Substitutions in an antibody Fv against a Paracoccus thioredoxin-like protein

The surface covered by the starting Fv combined helices and loops, with exposed hydrophobic side chains beside an arginine and several acidic residues. It belongs to a thioredoxin-like domain-containing protein from Paracoccus thiocyanatus. All structures and outcomes here were computed, not measured experimentally.

Target: MYKFCRQSFRLKQLSGPWFAALLVLLAGSWGAAAAELRLLMFEQPGCIYCARWDAEIAPQYPLTDEGKAAPLRRLQFRDPVPPELELDRPVTFTPTFVLLDGNVEAGRLEGYPGEDFFWPLLARLIAGTETAH

Starting Fv: VH: EVQLVQSGAEVKKPGESLKISCKGSGYTSTKYFVSWVRQMPGKGLEWMGFINIEYSTTNYAPSFQGQVTISADKSISTAYLQWSSLKASDTAMYYCAREGNYNFPVGLASWGQGTLVTVSS VL: DIQMTQSPSSLSASVGDRVTITCRASQSIDDDLAWYQQKPGKAPKLLIYAASSLQSGVPSRFSGSGSGTDFTLTISSLQPEDFATYYCQQSFYNPLTFGQGTKVEIK

This is the structural model for those sequences.
């Protein structure tokens, strides 16, 4: 499962016209009903995909609409998960991004697919919380 | 056609500073990671770190952290490797290399010709 | 750091021979492995990425296989221009690391 999720995400989901269609949805969903959201990033030393995310997403993240709606919280993969958090399943892969609505997992991205795919995937997760509210 | 052209060979003395360059051409995007790779005489390849040209953000191999500075000027598609104080043990061939895909790491598809740095008293 | 161990360190073979080089990672790197060819005085050249994907412009006599910790580069019919040193490289962990190299000599 861990290896399959990572390989499938890297190999099968990194190409195609997805990117353009997803970007159109971002502006319409955000401003009306945002919950108290937070984006968890589970990371570890020696994670090259974490280093790539830090190089190209982290500097801009707090300046974006997504980052303002869901501020980043970093957690170490090997540390115990804070007991107040209600995750759908254990984290087995880094980087793993978990969108929290309060303390409850609203969705996740397992892995970092590159800059062009990260943003529309995150926007879909955030839009999903507006529907739930 | 993607090309990486490095600055010419250098002969230096211990304690001197040096900055070598790697200029990219044949593409219009600065959204690439450029790696620096060291090859000591008669030895294998050592990855030193990478830089994202667009954002000038770096990641160093631990053994090179604080030993060199990697930088970029995206306006001229150029990456740099620099030493503030060279040592004789810095004598090596230095390559720059670029990944073939921005979003998915597909290996170092393009390489510069190398810059030979010789540091001797 | 992830140690990449190549075997053999050198070999001699005749034109037309099938050559196999192995690379072992000290931990699983999934399929994030590349193979490079380096000729004396030249920069390395990418042959294989993602363990088994052939780089554009590389002859089809080169192939790669493996996942996890054990990887293989195969040259199906050795040509005179294949005299070189071959390196594997993992890109799953920071720092990226190369194998120590395998020198292939043509008799």
């Amino acid at each position: 499962m861990y290896k399959f999720c990572r390989q499938s995400f890297r190999l099968k989901q990194l190409s195609g016209p997805w990117f353009a269609a997803l970007l159109v949805l971002l502006a319409g969903s955000w401003g009306a009903a945002a919950a108290e959201l937070r984006l968890l990033m589970f990371e570890q030393p020696g994670c090259i995909y974490c280093a790539r995310w830090d190089a190209e997403i982290a500097p801009q993240y707090p300046l974006t609409d997504e980052g303002k709606a869901a501020p980043l919280r970093r957690l170490q993969f090997r540390d115990p998960v804070p007991p107040e958090l209600e995750l759908d399943r254990p984290v087995t892969f880094t980087p793993t991004f978990v969108l929290l609505d309060g303390n409850v997992e609203a969705g996740r991205l397992e892995g970092y697919p590159g800059e062009d795919f990260f943003w529309p995937l995150l926007a879909r997760l955030i839009a999903g919380t507006e529907t739930a509210h | 056609e993607v090309q990486l052209v490095q600055s010419g060979a250098e002969v230096k003395k211990p304690g001197e500073s040096l900055k070598i360059s790697c200029k990219g051409s044949g593409y219009t995007s600065t959204k690439y990671f450029v790696s620096w790779v060291r090859q000591m005489p008669g030895k294998g390849l050592e990855w030193m770190g990478f830089i994202n040209i667009e954002y000038s953000t770096t990641n160093y191999a631990p053994s090179f952290q604080g030993q060199v500075t990697i930088s970029a000027d995206k306006s001229i598609s150029t990456a740099y490797l620099q030493w503030s104080s060279l040592k004789a043990s810095d004598t090596a061939m230095y390559y720059c290399a670029r990944e073939g895909n921005y979003n998915f790491p597909v290996g170092l598809a393009s390489w510069g010709q190398g810059t030979l740095v010789t540091v001797s008293s | 750091d992830i140690q990449m161990t190549q075997s053999p360190s050198s070999l001699s073979a005749s034109v037309g021979d099938r050559v196999t080089i192995t690379c072992r990672a000290s931990q699983s790197i999934d399929d994030d492995l590349a193979w490079y060819q380096q000729k004396p005085g030249k920069a390395p050249k990418l042959l294989i990425y993602a363990a088994s994907s052939l780089q554009s412009g590389v002859p089809s006599r080169f192939s790669g296989s493996g996942s996890g910790t054990d990887f293989t580069l195969t040259i199906s019919s050795l040509q005179p221009e294949d005299f070189a040193t071959y390196y594997c490289q993992q890109s799953f962990y920071n720092p990226l690391t190369f194998g120590q190299g395998t020198k292939v000599e043509i008799k």

Numbering is sequential along each chain, and residues not marked heavy-chain or light-chain are the target's. Each variant was compared with the template, meaning the best design up to then, which changed only where I say so.

Heavy-chain Y55H replaced a CDR-H2 tyrosine that lay against Glu56 and Glu115 and hydrogen-bonded to Gln60 and Glu115. Under Y55H, predicted binding was essentially unaffected. Histidine kept the Glu56 packing and the Glu115 bond, while heavy-chain Lys31 gained a salt bridge to Asp116, perhaps offsetting what was lost.

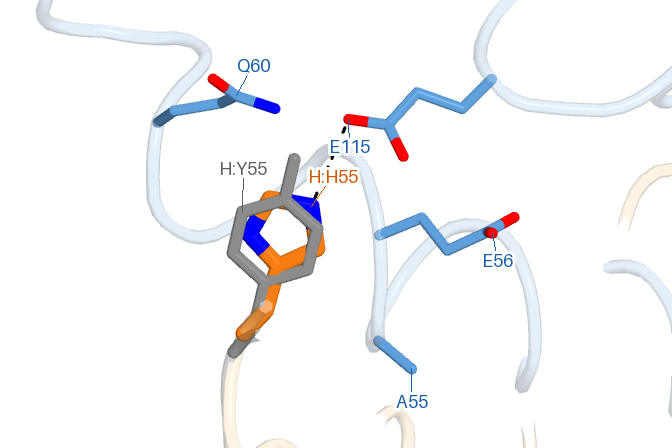
Heavy-chain Y55H near Glu56, Gln60 and Glu115, with the old side chain gray, the new one orange and target residues blue. Here and below, any dashes link polar atoms that lie close in one sampled model; some don't hold up in repeat predictions, and the text doesn't count them.

Heavy-chain E99Q+N103H altered CDR-H3, where the glutamate formed a salt bridge with Arg52, and the asparagine packed against Gly114, Asp116 and Phe117 and hydrogen-bonded to Glu115 and Asp116. If I had to sum up the prediction, it'd be much worse. Both replacements only grazed the target. Losing the charge pair and the hydrogen bonds probably hurt, though their shares could not be separated.

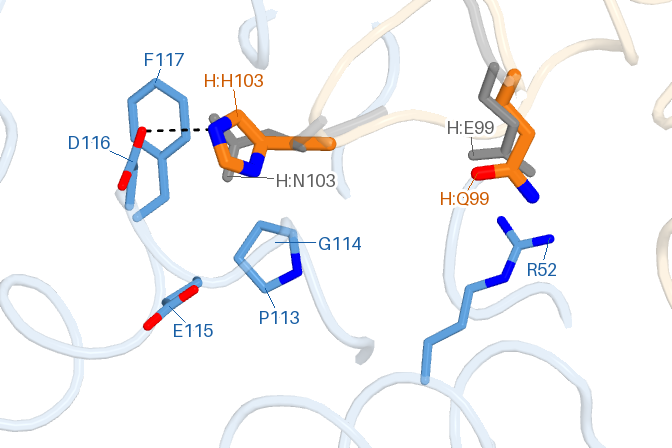
Heavy-chain E99Q+N103H with Arg52 and the stretch from Pro113 to Phe117.

Heavy-chain E99R reversed the charge of that same Arg52 partner. My read on the prediction was a large loss in affinity. No reliable binding pose emerged, plausibly because one arginine now faced another. Both substitutions here fit a need for an acid.

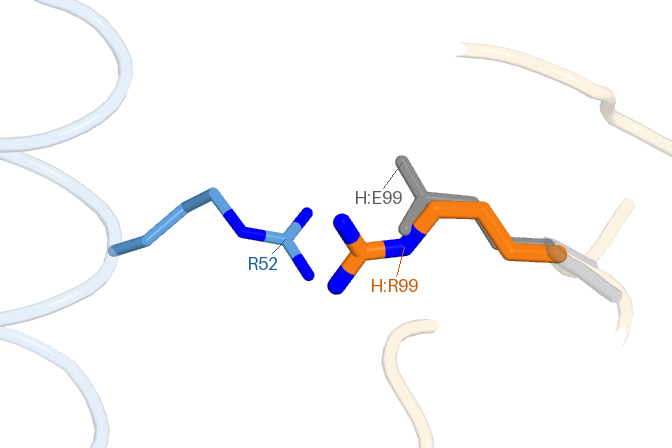
Heavy-chain E99R and Arg52, with the variant overlaid on the earlier pose.

Heavy-chain T57I replaced a CDR-H2 threonine that rested on Ala55 and hydrogen-bonded to its backbone. The model suggested that T57I rendered the Fv far less potent at binding. The complex could not be placed with confidence. Isoleucine is larger and has no hydroxyl, so it may have both crowded the helix and forfeited the bond.

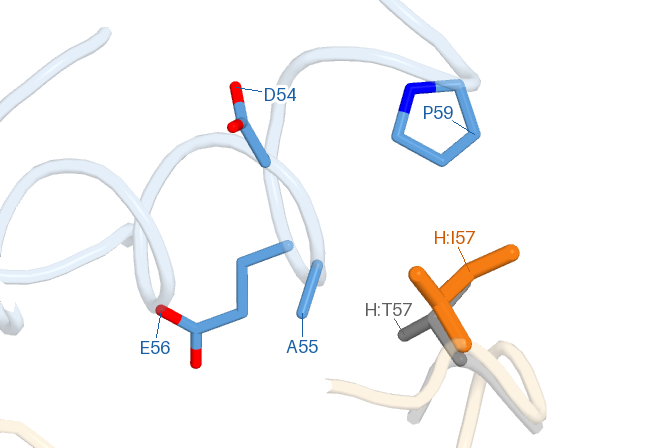
Heavy-chain T57I beside Asp54, Ala55, Glu56 and Pro59.

Heavy-chain K31H changed a CDR-H1 lysine that only brushed Glu115. Basically, K31H pushed predicted binding downward. Histidine hydrogen-bonded to Glu115, but the pose shifted, and packing was lost between heavy-chain Tyr55 and Glu115 and between heavy-chain Asn103 and Phe117. A mostly neutral ring probably suited this acidic patch less than a flexible positive side chain.

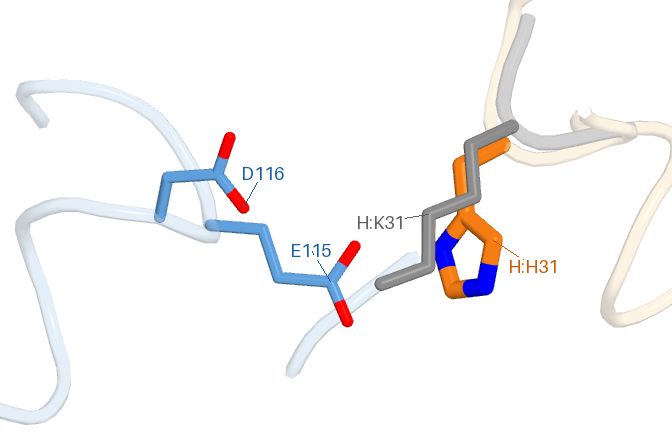
Heavy-chain K31H near Glu115 and Asp116.

Light-chain F92V shrank a CDR-L3 phenylalanine that had little contact with Gly46 and Ile48. Against the target, F92V made for a better predicted binder, and it became the template. Valine packed against Cys5, and its backbone hydrogen-bonded to that of Ile48. The pose shifted, bringing heavy-chain Phe104 onto Met1, heavy-chain Pro105 onto Lys3, and light-chain Asp32 into a salt bridge with Lys3. Removing the ring likely let the loop settle closer.

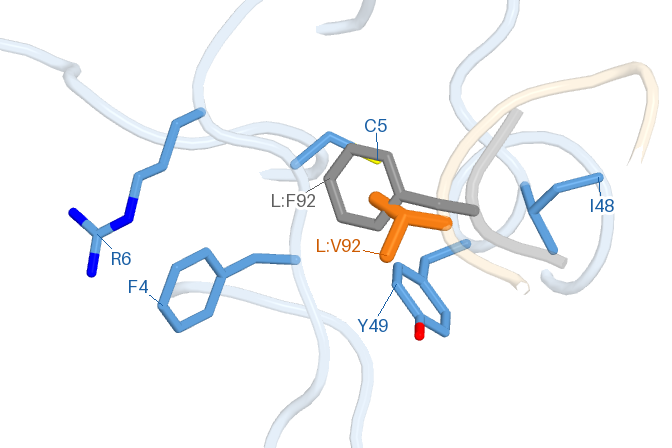
Light-chain F92V among Phe4, Cys5, Arg6, Ile48 and Tyr49.

Light-chain Y93W enlarged the neighboring tyrosine, which touched Cys5 and hydrogen-bonded to the Arg6 backbone. Under Y93W, computed binding was better, and the substitution joined the template. Tryptophan gave up that bond but spread across Cys5, Gln7, Gln44, Gly46 and Cys47, while heavy-chain Lys31 gained packing with Glu115. The broad indole apparently covered these loops better than a single ring.

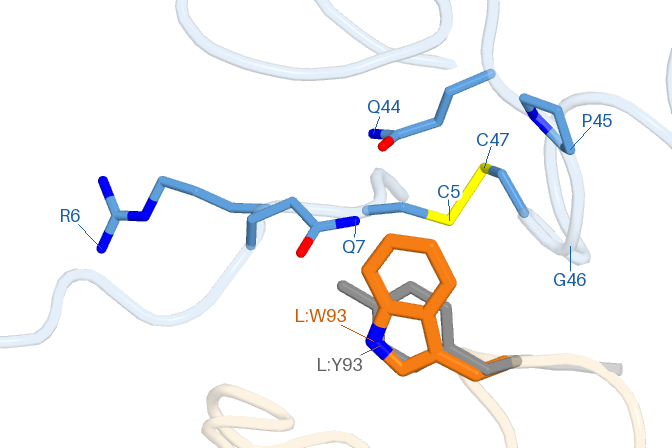
Light-chain Y93W with Cys5 to Gln7 and Gln44 to Cys47.

Light-chain V92I+L96W enlarged the valine on Cys5 and a CDR-L3 leucine on Ile48. In a word, the prediction was neutral. Isoleucine kept the backbone bond and also reached Tyr49, and tryptophan still lay on Ile48. However, heavy-chain Lys31 lost its packing and the salt bridge it had by then with Glu115, so gains and losses may have canceled.

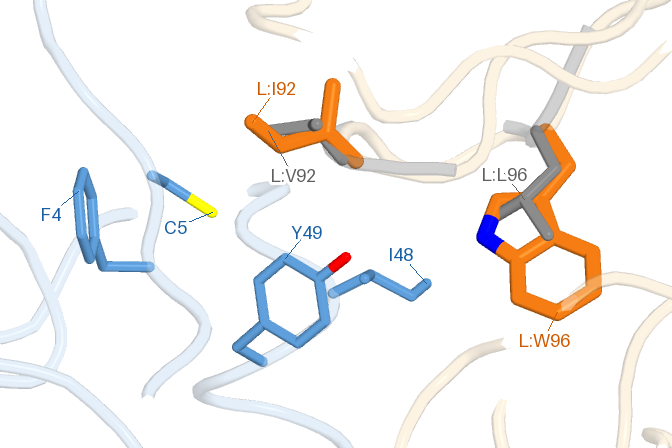
Light-chain V92I+L96W near Phe4, Cys5, Ile48 and Tyr49.

The next variant was heavy-chain N52L + light-chain V92Y. The CDR-H2 asparagine had hydrogen-bonded to Glu56, and the valine had contacted Cys5 and the Ile48 backbone. Here my read was a steep drop in predicted affinity. The model found no convincing pose. Leucine cannot make that side-chain bond, and tyrosine restored a ring where removing one had helped, so either or both could have been responsible.

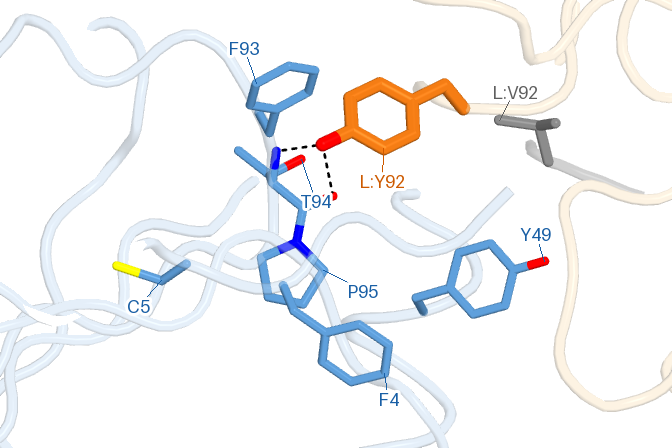
Light-chain V92Y with the target's Phe4, Cys5, Tyr49, Phe93, Thr94 and Pro95.

Light-chain D32K reversed a CDR-L1 aspartate that paired with Lys3 and hydrogen-bonded to Tyr49. Relative to the template, D32K left the Fv far less potent at binding in the model. Lysine scarcely reached Tyr49, light-chain Asp30 lost its salt bridge to Arg6, and light-chain Trp93 came off Gln7. Repulsion from this basic N-terminal stretch was the likely cause.

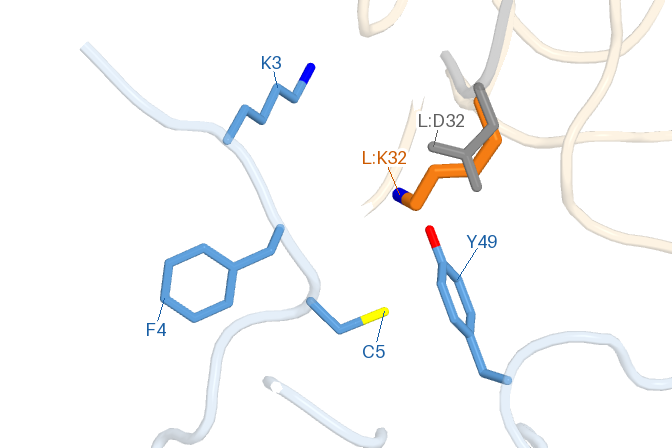
Light-chain D32K near Lys3, Phe4, Cys5 and Tyr49.

Light-chain V92I+W93Y changed the valine on Cys5 and the tryptophan spanning Cys5, Gln7, Gln44, Gly46 and Cys47. This pair moved expected binding downward. Isoleucine again added Tyr49, while tyrosine returned to Cys5 and the Arg6 backbone. Since Y93W had helped alone, I suspect the lost indole coverage.

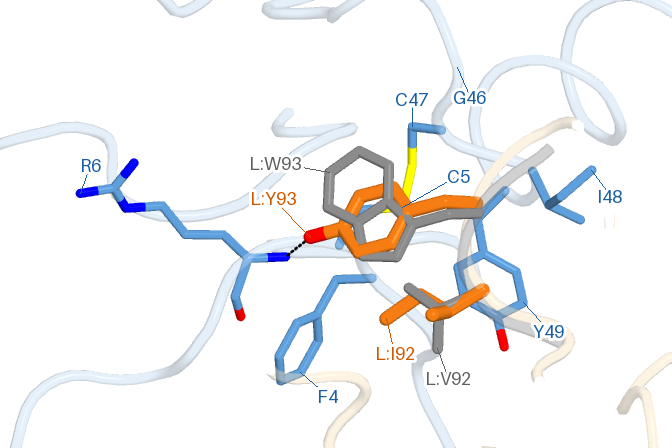
Light-chain V92I+W93Y with Phe4 to Arg6 and Gly46 to Tyr49.

Heavy-chain K31Y replaced the lysine that now packed against Glu115 and formed a salt bridge with it. K31Y made for a worse predicted binder. Tyrosine found no lasting contact, heavy-chain Tyr55 lost its Glu115 packing, and heavy-chain Asn103 lost Gly114 and its bond to the Glu115 backbone. As with histidine, giving up the charge seemed to loosen neighboring contacts.

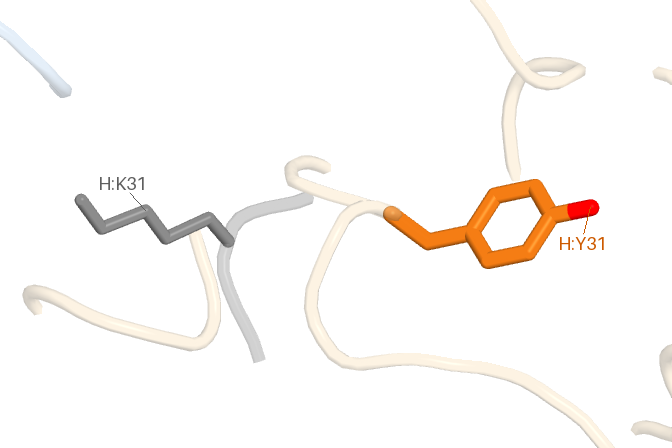
Heavy-chain K31Y, with the old binder overlaid on the new pose and no target residue close enough to draw.

Heavy-chain K31R put arginine in place of the same Glu115 partner. Under K31R, modelled binding stayed about the same. The salt bridge survived without the packing, suggesting that charge mattered more here than exact shape.

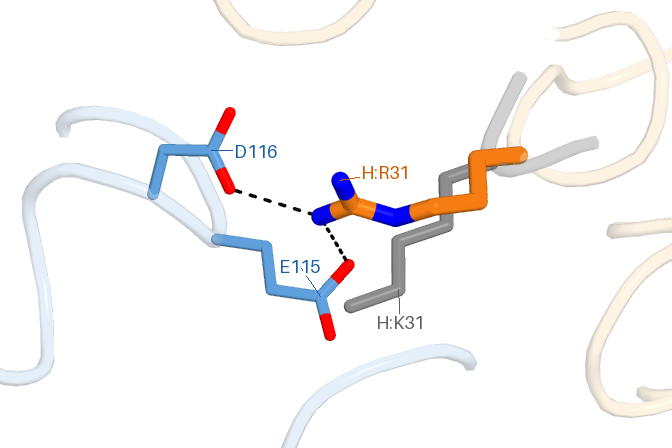
Heavy-chain K31R beside Glu115 and Asp116.

Another variant combined heavy-chain Y55F + light-chain D30N. The tyrosine lay against Glu56 and Glu115 and hydrogen-bonded to the latter, while the CDR-L1 aspartate paired with Arg6. My one-word summary of the prediction would be better, and both substitutions entered the template. Phenylalanine packed along Glu56, Pro59 and Gln60, and asparagine lay against Phe4 and bonded to its backbone. Heavy-chain Asn52 gained Ala55, heavy-chain Phe104 took over Lys3 from heavy-chain Pro105, and heavy-chain Asn103 lost its Glu115 backbone bond. Closer packing may have outweighed the lost polar contacts, but neither substitution was tested alone.

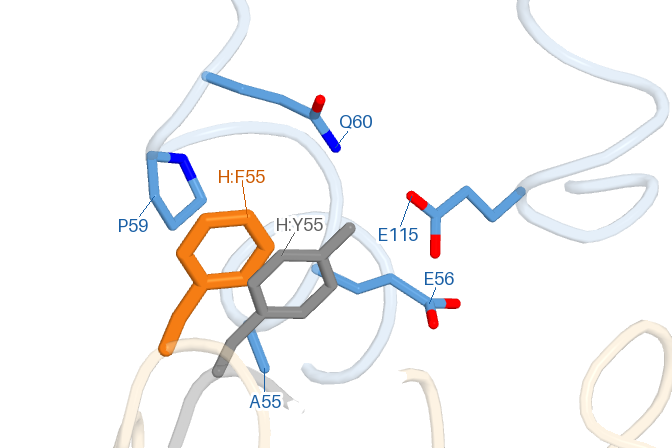
Heavy-chain Y55F with Ala55, Glu56, Pro59, Gln60 and Glu115.

The best design overall carried heavy-chain Y55F and light-chain D30N+F92V+Y93W. It had a confidently modelled interface and was predicted to bind far better than the starting Fv.

Final Fv: VH: EVQLVQSGAEVKKPGESLKISCKGSGYTSTKYFVSWVRQMPGKGLEWMGFINIEFSTTNYAPSFQGQVTISADKSISTAYLQWSSLKASDTAMYYCAREGNYNFPVGLASWGQGTLVTVSS VL: DIQMTQSPSSLSASVGDRVTITCRASQSINDDLAWYQQKPGKAPKLLIYAASSLQSGVPSRFSGSGSGTDFTLTISSLQPEDFATYYCQQSVWNPLTFGQGTKVEIK

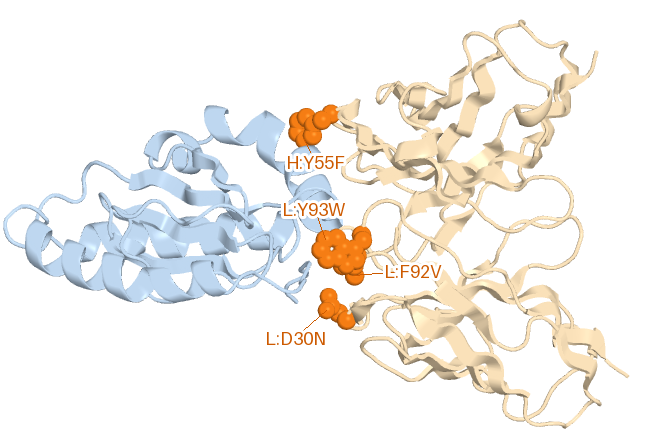
The final complex, with the target pale blue, the Fv pale orange and side chains differing from the start shown as orange spheres.

For this target, the predictions favored matched charges: heavy-chain Glu99 opposite Arg52, light-chain Asp32 opposite Lys3, and lysine or arginine at heavy-chain 31 opposite Glu115. In CDR-L3 they favored a compact aliphatic residue at light-chain 92, with its backbone against Ile48, beside tryptophan at light-chain 93. They also favored the small, polar heavy-chain Thr57 at Ala55 and, as a pair, heavy-chain Phe55 with light-chain Asn30.

Heavy-chain Phe33 and Phe50 covered the helical surface around Arg52 in both the starting and final designs but were never varied. Heavy-chain Asn52 and Asn103 were changed only in poorly performing pairs, so keeping them is merely the cautious choice. The predictions argued against reversing either key acid, putting histidine or tyrosine at heavy-chain 31, placing isoleucine at heavy-chain 57, or returning an aromatic ring to light-chain 92.